Scientist: A phenylalanine stands out in this site, an aromatic ring among mostly helical residues. What protein is it part of, and what starts out facing it?

Colleague: It belongs to a superoxide dismutase from Chlorophyta, possibly one domain of it, and faces a 65-residue helical minibinder. Every structure and binding change here is a computational prediction, with none observed experimentally.

Scientist: The target sequence is: MASTSFASKSAVFFRPNTAKTVRANKPVVARKALKVVSHCQVPCGIFDDSRQIAKLKEDVATIRKAQTEMGDIGDASTVDSQNTFARWVIYKEKHADDIINEIGYYFMCQRFPKFEFASTEDYNAALAAHHAVMVAAMKAKQGTATSTCDALDSAIDAVSALPMYNQ

The starting binder is: NYPLEAIAYALIELYLDNGYSKEEIFEKLRFFFDTAEFLDEYERNLSDEELRELIDEFAEKYYNQ

The predicted pose of the binder on its target:
Amino acid sequence: MASTSFASKSAVFFRPNTAKTVRANKPVVARKALKVVSHCQVPCGIFDDSRQIAKLKEDVATIRKAQTEMGDIGDASTVDSQNTFARWVIYKEKHADDIINEIGYYFMCQRFPKFEFASTEDYNAALAAHHAVMVAAMKAKQGTATSTCDALDSAIDAVSALPMYNQ
Amino acid sequence: NYPLEAIAYALIELYLDNGYSKEEIFEKLRFFFDTAEFLDEYERNLSDEELRELIDEFAEKYYNQ
Repeated sequence: MASTSFASKSAVFFRPNTAKTVRANKPVVARKALKVVSHCQVPCGIFDDSRQIAKLKEDVATIRKAQTEMGDIGDASTVDSQNTFARWVIYKEKHADDIINEIGYYFMCQRFPKFEFASTEDYNAALAAHHAVMVAAMKAKQGTATSTCDALDSAIDAVSALPMYNQ
Repeated sequence: NYPLEAIAYALIELYLDNGYSKEEIFEKLRFFFDTAEFLDEYERNLSDEELRELIDEFAEKYYNQ
């Protein structure tokens, strides 16, 4: 009941500041910017877009594998099984974040300005399809059921089918 | 939040799927968070109160789905 002795004021005398100065040097990324070439129409089916969509599908496969491995562990009642499970959780969340970031940075920020579309309806449809990928990726990030990856895979397929990526 | 909470929620879901009681789940999580060395890089561990709060929160959502 009364464990107020836990309020002894022993402070931790030593706590290293974890603000590490990281010398960020990534580097080789020349800002040798690729040339963004002219668009042939909306959609502009550039081969690089297909590769980026394929990368999204690889990320989904990775998330699905993580969810499957988490389910296969079963009870997670030993140190090794708990640690393995936790590592798959981290991996699942990283790859879901990768999808969200790629949709935001490569696609939505760069690939479909509104005035390249034949109509506002087409623009809104493209916007909604890309947003649906981000929503489905968040659900796969937070969920453990592989059905979340089925929905995510379908959302990516809907993006891949957009006229803007199919000339 | 951060990986600690994500790991805790996923383990809680796993243990609820296996039919463990809240107290059994607390014991399993306390064991994990006391023994998992790959979590060293975090400034702090989850306290007993934090673990019980996470269990209560997730179980409510789990059974009210």

How do they meet?

Colleague: That ring is the target's Phe85. Along its first helix, the binder lays Ile7, Ala10, Leu11 and Leu14 over a greasy target patch that includes Phe85, Ala86, Val89 and Ile90. Binder Tyr15 hydrogen-bonds to target Gln82 and the Ala76 backbone, and binder Tyr20 to target Asp75. Binder Phe31, Phe32 and Phe38 add aromatic packing. Each step mutates the reference, meaning the best design so far.

Scientist: Do Leu14Trp, Phe31Leu and Glu43Lys together weaken binding?

Colleague: Yes, they are predicted to. In the reference, binder Leu14 rests against target Gly74, Ala76 and Phe85, binder Phe31 covers target Val79, and the binder's loop residue Glu43 has no lasting contact. The variant cannot be placed reliably. Tryptophan may be too bulky, but the three mutations can't be separated.

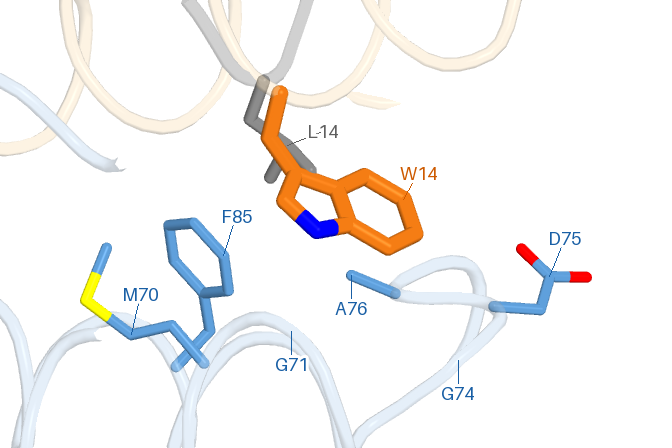
Leu14Trp near target Gly74, Ala76 and Phe85, with the old side chain gray, the new one orange and target residues blue. Here and below, any dashes link polar atoms that lie close in one sampled model; some don't hold up in repeat predictions, and the text doesn't count them.

Scientist: Before I put Leu46Pro on the order sheet, does it hurt binding?

Colleague: Yes, predicted binding suffers badly. Binder Leu46 sits in a loop without steady target contact, yet the variant has no dependable binding position. Proline restricts the backbone, so it may disturb the binder's own fold.

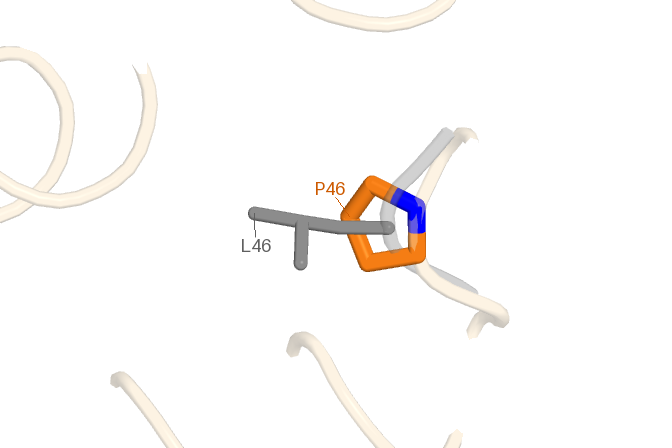
Leu46Pro, with no target residue close enough to be drawn.

Scientist: Is Glu13Lys predicted to be the better binder?

Colleague: Yes, and it becomes the reference. Glu13, on the binder's first helix, hydrogen-bonds to Thr144 in a target loop, whereas lysine only grazes it. The contacts don't explain the gain, though they suggest that bond is dispensable.

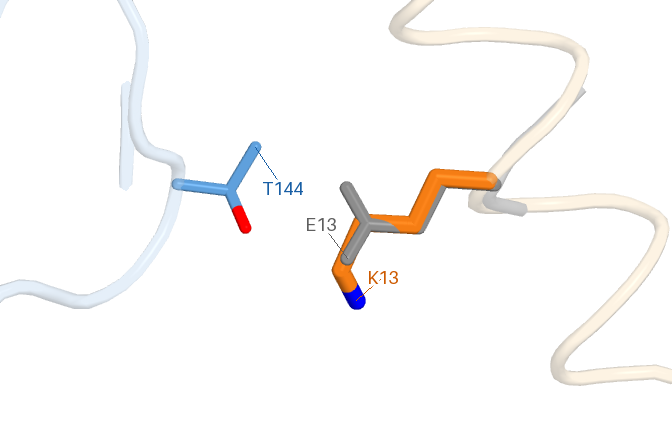
Glu13Lys beside target Thr144.

Scientist: Does Leu14Ala weaken binding?

Colleague: Yes, sharply, in the prediction. Binder Leu14 now lies against target Asp75, Ala76 and Phe85, and with alanine the model finds no convincing complex. A lone methyl group probably leaves a gap beside the ring where leucine supplies buried hydrophobic surface.

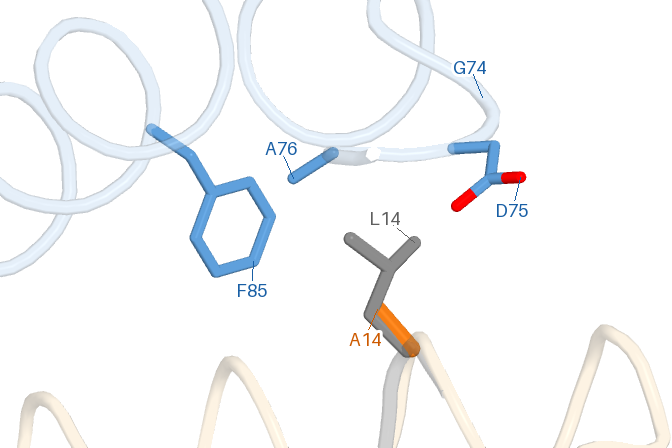
Leu14Ala with target Gly74, Asp75, Ala76 and Phe85.

Scientist: Would ordering Phe32Tyr cost me any binding?

Colleague: No, it is predicted to help, and it is carried forward. Phe32, on the binder's second helix, leans on target Gln82, Asn83 and Ala86. Tyrosine sits against target Val79, Gln82 and Asn83, adding hydrogen bonds to Asn83 and the Gln82 backbone. The binder resettles, and its Lys28 loses a backbone hydrogen bond to target Gln82. The likely benefit is that tyrosine keeps the ring while offering a hydroxyl to polar neighbors.

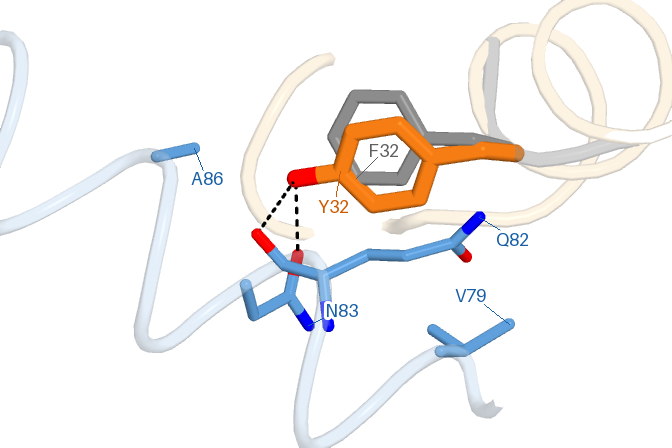
Phe32Tyr with target Val79, Gln82, Asn83 and Ala86.

Scientist: Next door, does Phe31Pro come out as the better binder?

Colleague: No, it is predicted to be far worse. Binder Phe31 covers target Val79, and the proline variant has no trustworthy placement. Proline removes the ring and lacks the backbone NH that a helix uses, so both the packing and the second helix could suffer.

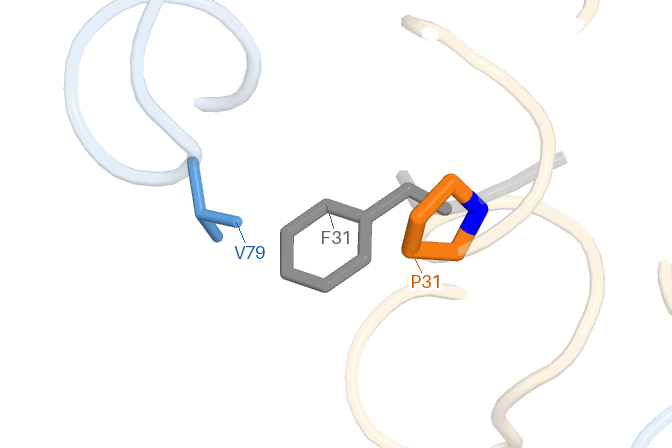
Phe31Pro beside target Val79.

Scientist: Do Pro3Glu, Lys13Glu and Asn64Ser weaken binding?

Colleague: No, they strengthen predicted binding, giving a new reference. The binder moves somewhat. Where its Pro3 only brushes target Ile90, Glu3 rests against it, plausibly through the side chain's methylene groups. Binder Glu13 recovers the hydrogen bond to target Thr144, and position 64, in the fourth helix, stays out of contact. No single mutation can take the credit, especially as this set reverses an earlier gain at position 13.

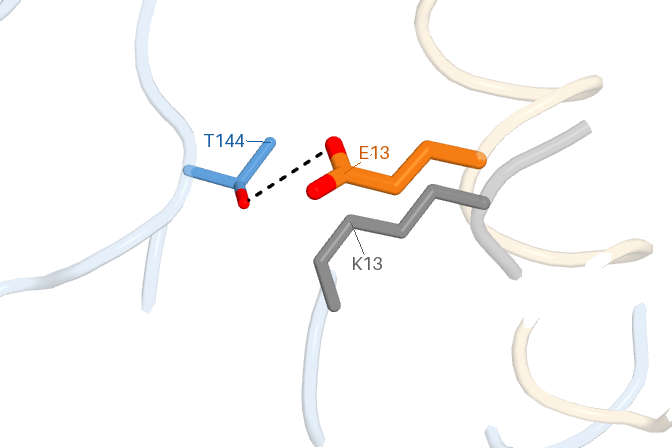
Lys13Glu beside target Thr144.

Scientist: Before I order Leu14His, Lys28Ala and Glu37Leu together, do they hurt?

Colleague: Yes, computed binding suffers heavily. Binder Leu14 contacts target Ala76 and Phe85, binder Lys28 skims target Gln82, and Glu37, on the binder's third helix, has no stable partner. The variant's position is too uncertain to read contacts from. Histidine is more polar than leucine and may suit Phe85 less, but it isn't the only suspect.

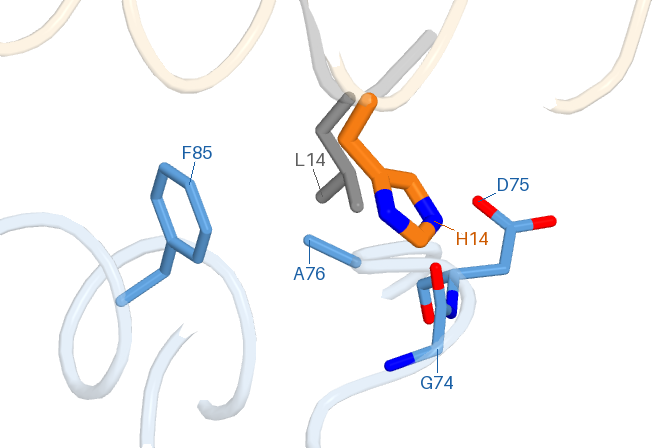
Leu14His with target Gly74, Asp75, Ala76 and Phe85.

Scientist: Is the variant with Asn1Ser, Thr35Ser and Glu37Leu predicted to bind better?

Colleague: No, much worse. Binder position 1 stays clear of the target, and Ser35, like the threonine, only just reaches target Val79. The binder repositions, its new Leu37 meets target Phe14 outside the main site, and its Phe38 loses target Arg87. A new hydrophobic contact evidently doesn't guarantee a better complex.

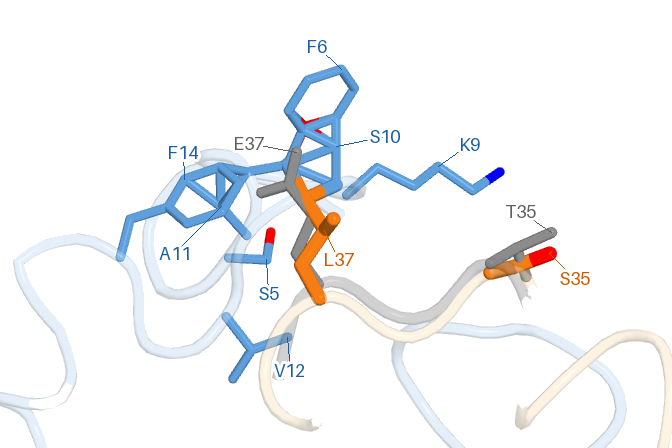
Glu37Leu and Thr35Ser, with target residues including Phe6, Lys9, Val12 and Phe14.

Scientist: Do Leu14His, Asn18His and Glu37Leu weaken binding?

Colleague: Yes, the model says so. Binder His14 keeps target Phe85, trades Ala76 for Asp75 and hydrogen-bonds to the Gly74 backbone. Binder His18 lies against target Asp75 as asparagine does, and Leu37 finds no partner. As the binder adjusts, its Lys28 gains hydrogen bonds to target Ser77 and Gln82. The extra bonds apparently don't offset whatever is lost.

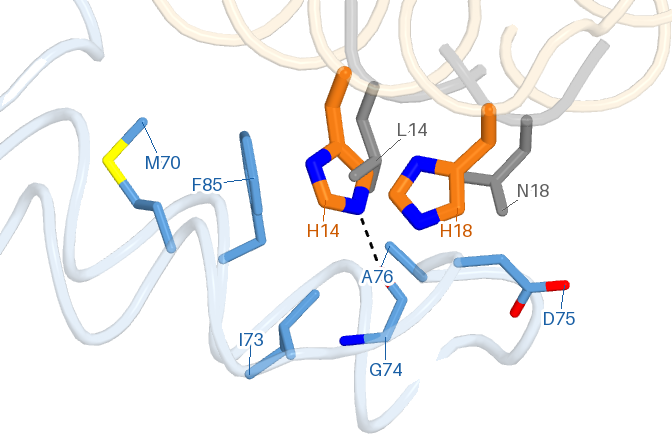
Leu14His and Asn18His, with target residues including Gly74, Asp75, Ala76 and Phe85.

Scientist: If I order Leu14His and Glu37Leu with Thr35Ser instead, does that hurt?

Colleague: Yes, predicted binding drops. Binder His14 again touches target Phe85 and bonds to the Gly74 backbone, giving up Ala76. Binder Ser35 remains marginal at target Val79, and Leu37 is unengaged. In the altered arrangement, binder Lys28 bonds to target Ser77 and Gln82, and binder Glu13 nestles against target Thr144, but binder Tyr32 loses its bond to the Gln82 backbone. Every histidine variant also carries Glu37Leu, so histidine's own effect is unresolved.

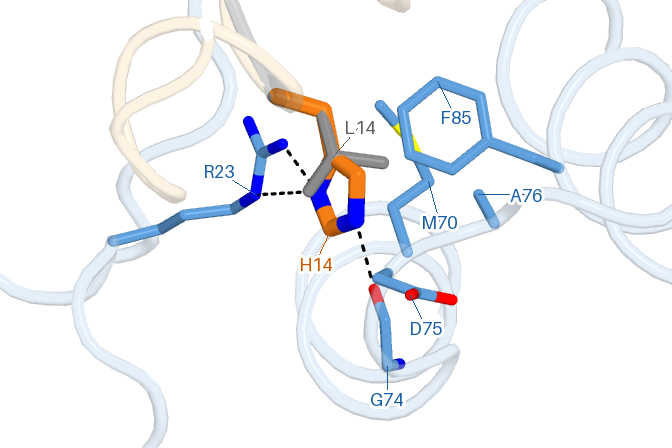
Leu14His, with target residues including Gly74, Asp75, Ala76 and Phe85.

Scientist: Do Leu11Tyr, Lys28Ala and Tyr32Leu make a better binder?

Colleague: No, a far worse one by prediction. Binder Leu11 presses on target Phe85, binder Lys28 is at the fringe of target Gln82, and binder Tyr32 bonds to Gln82 and Asn83. No reliable complex emerges for the variant. Leucine cannot make the hydroxyl's bonds, and tyrosine at 11 may crowd the target's ring. Either or both could contribute.

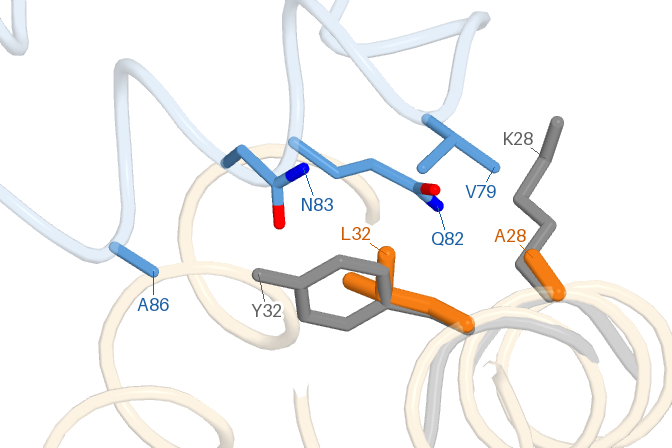
Tyr32Leu and Lys28Ala with target Val79, Gln82, Asn83 and Ala86.

Scientist: Do Thr35Ser, Glu43Gly and Asn45Ala weaken binding?

Colleague: Yes, that is the expectation. Binder position 35 still skims target Val79, and loop positions 43 and 45 have no regular target contact before or after. The binder sits a little differently, but these contacts don't account for the loss.

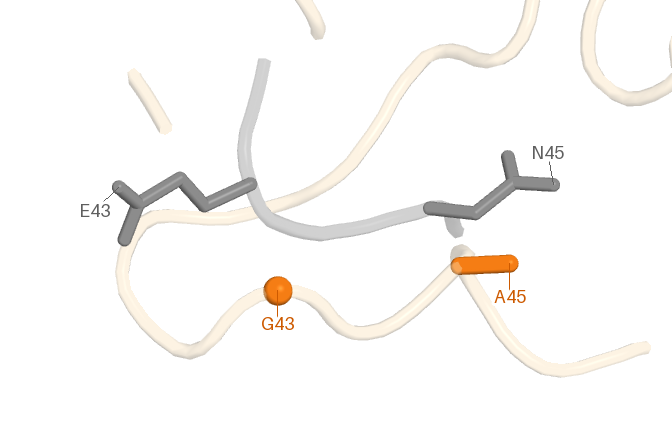
Glu43Gly and Asn45Ala, with no target residue close enough to be drawn.

Scientist: Before Ala6Leu, Asn18Ile and Glu43Arg go on the sheet, do they hurt?

Colleague: Yes, modelled binding suffers severely. Binder Ala6 lightly touches target Val89 and Glu93, binder Asn18 sits against target Asp75, and Glu43 has no steady partner. The variant can't be positioned with confidence. Leucine might lack room, isoleucine is a poor chemical match for aspartate, and arginine reverses a charge, but none is isolated.

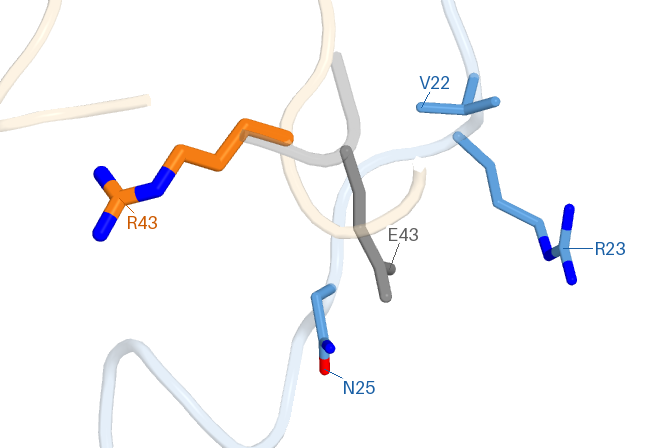
Glu43Arg with target Val22, Arg23 and Asn25.

Scientist: Is the Ala36Val, Phe38Met and Tyr42Leu variant predicted to be better?

Colleague: No, far worse. Binder Phe38 lies against target Arg87 and binder Tyr42 brushes target Ile90, and neither replacement keeps its contact. Binder Val36 grazes only target Asn83, where alanine also reaches Val79. With the binder displaced, its Thr35 settles on target Val79, but its Tyr32 loses the Gln82 backbone bond. Aromatic rings pair well with arginine, so losing Phe38 is one plausible cause.

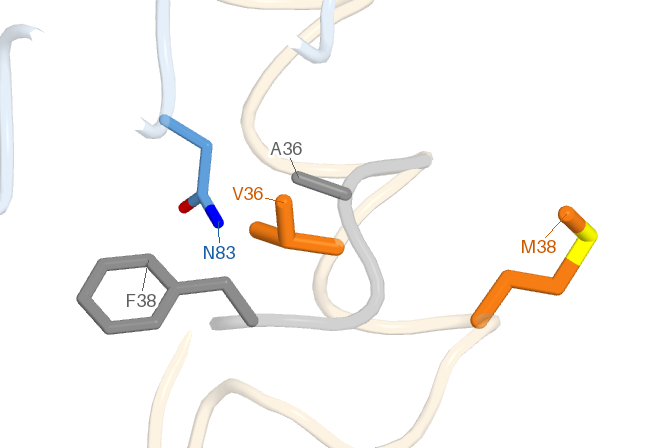
Phe38Met and Ala36Val with target Asn83.

Scientist: Does Glu37Leu by itself weaken binding?

Colleague: Yes, the predicted loss is large. Neither side chain holds a target contact, yet the binder moves and its Tyr32 loses the bond to the target's Gln82 backbone. Perhaps a charged surface residue here helps maintain the binder's shape or orientation. This mutation may have burdened the earlier combinations, although some lose less, so the effects don't simply add.

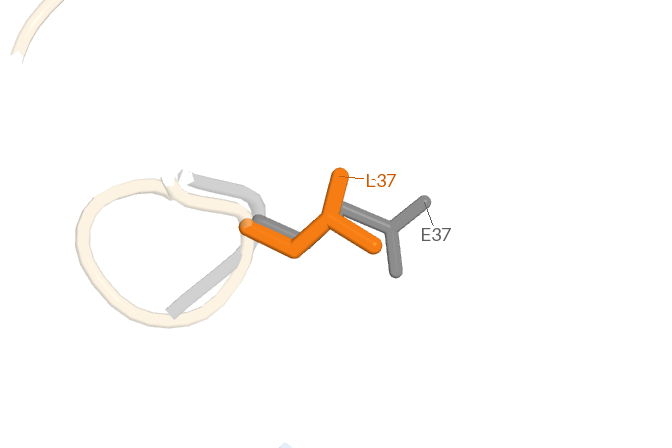
Glu37Leu, with no target residue close enough to be drawn.

Scientist: And would ordering Glu43Gly alone hurt?

Colleague: Yes, predicted binding falls steeply. Binder position 43 has no lasting contact either way, but the binder adopts a different arrangement on the target. Glycine may loosen the loop, or the negative charge may matter, since the lysine and arginine combinations also lose ground. The contacts don't explain why the earlier glycine combination loses less.

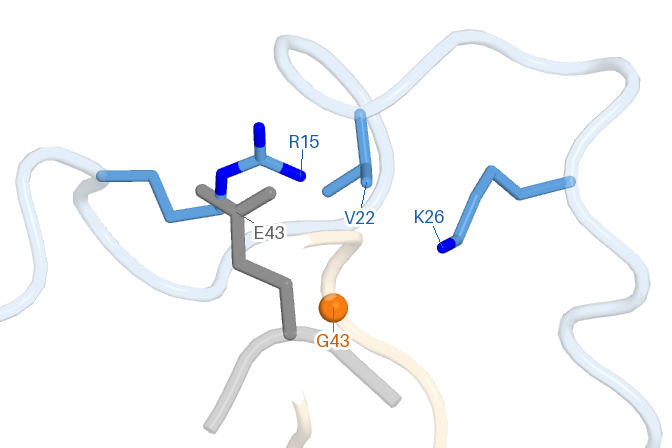
Glu43Gly with target Arg15, Val22 and Lys26.

Scientist: Which design comes out best overall?

Colleague: The one carrying Pro3Glu, Phe32Tyr and Asn64Ser, with position 13 back at glutamate. It is predicted to bind far better than the start, with a confidently modelled interface.

Its sequence is: NYELEAIAYALIELYLDNGYSKEEIFEKLRFYFDTAEFLDEYERNLSDEELRELIDEFAEKYYSQ

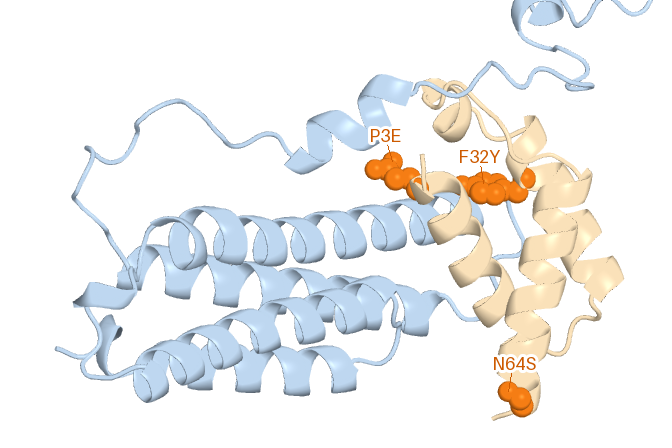
The final complex, with the target pale blue, the binder pale orange and side chains that differ from the start as orange spheres.

Scientist: So what does this target want from a binder?

Colleague: The predictions favor a hydrophobic helix face, with binder Ile7, Ala10, Leu11 and Leu14 covering target Phe85, Ala86, Val89 and Ile90. Position 14 does best as leucine, and alanine appears too small. Around that patch they favor tyrosines that both pack and hydrogen-bond: binder Tyr15 at target Ala76 and Gln82, Tyr20 at target Asp75, and Tyr32 at target Gln82 and Asn83, the last being the best-supported gain. The best design also keeps binder Phe31 on target Val79 and Phe38 on target Arg87, with Glu3 and Asn18 at the edges. Binder position 13 accepts glutamate or lysine.

The predictions argue against proline at binder positions 31 and 46, and against replacing Glu37 with leucine or Glu43 with glycine. Positions 37, 43 and 46 have no steady hold on the target in the best design, yet each appears to matter, perhaps by keeping the contacting residues in place.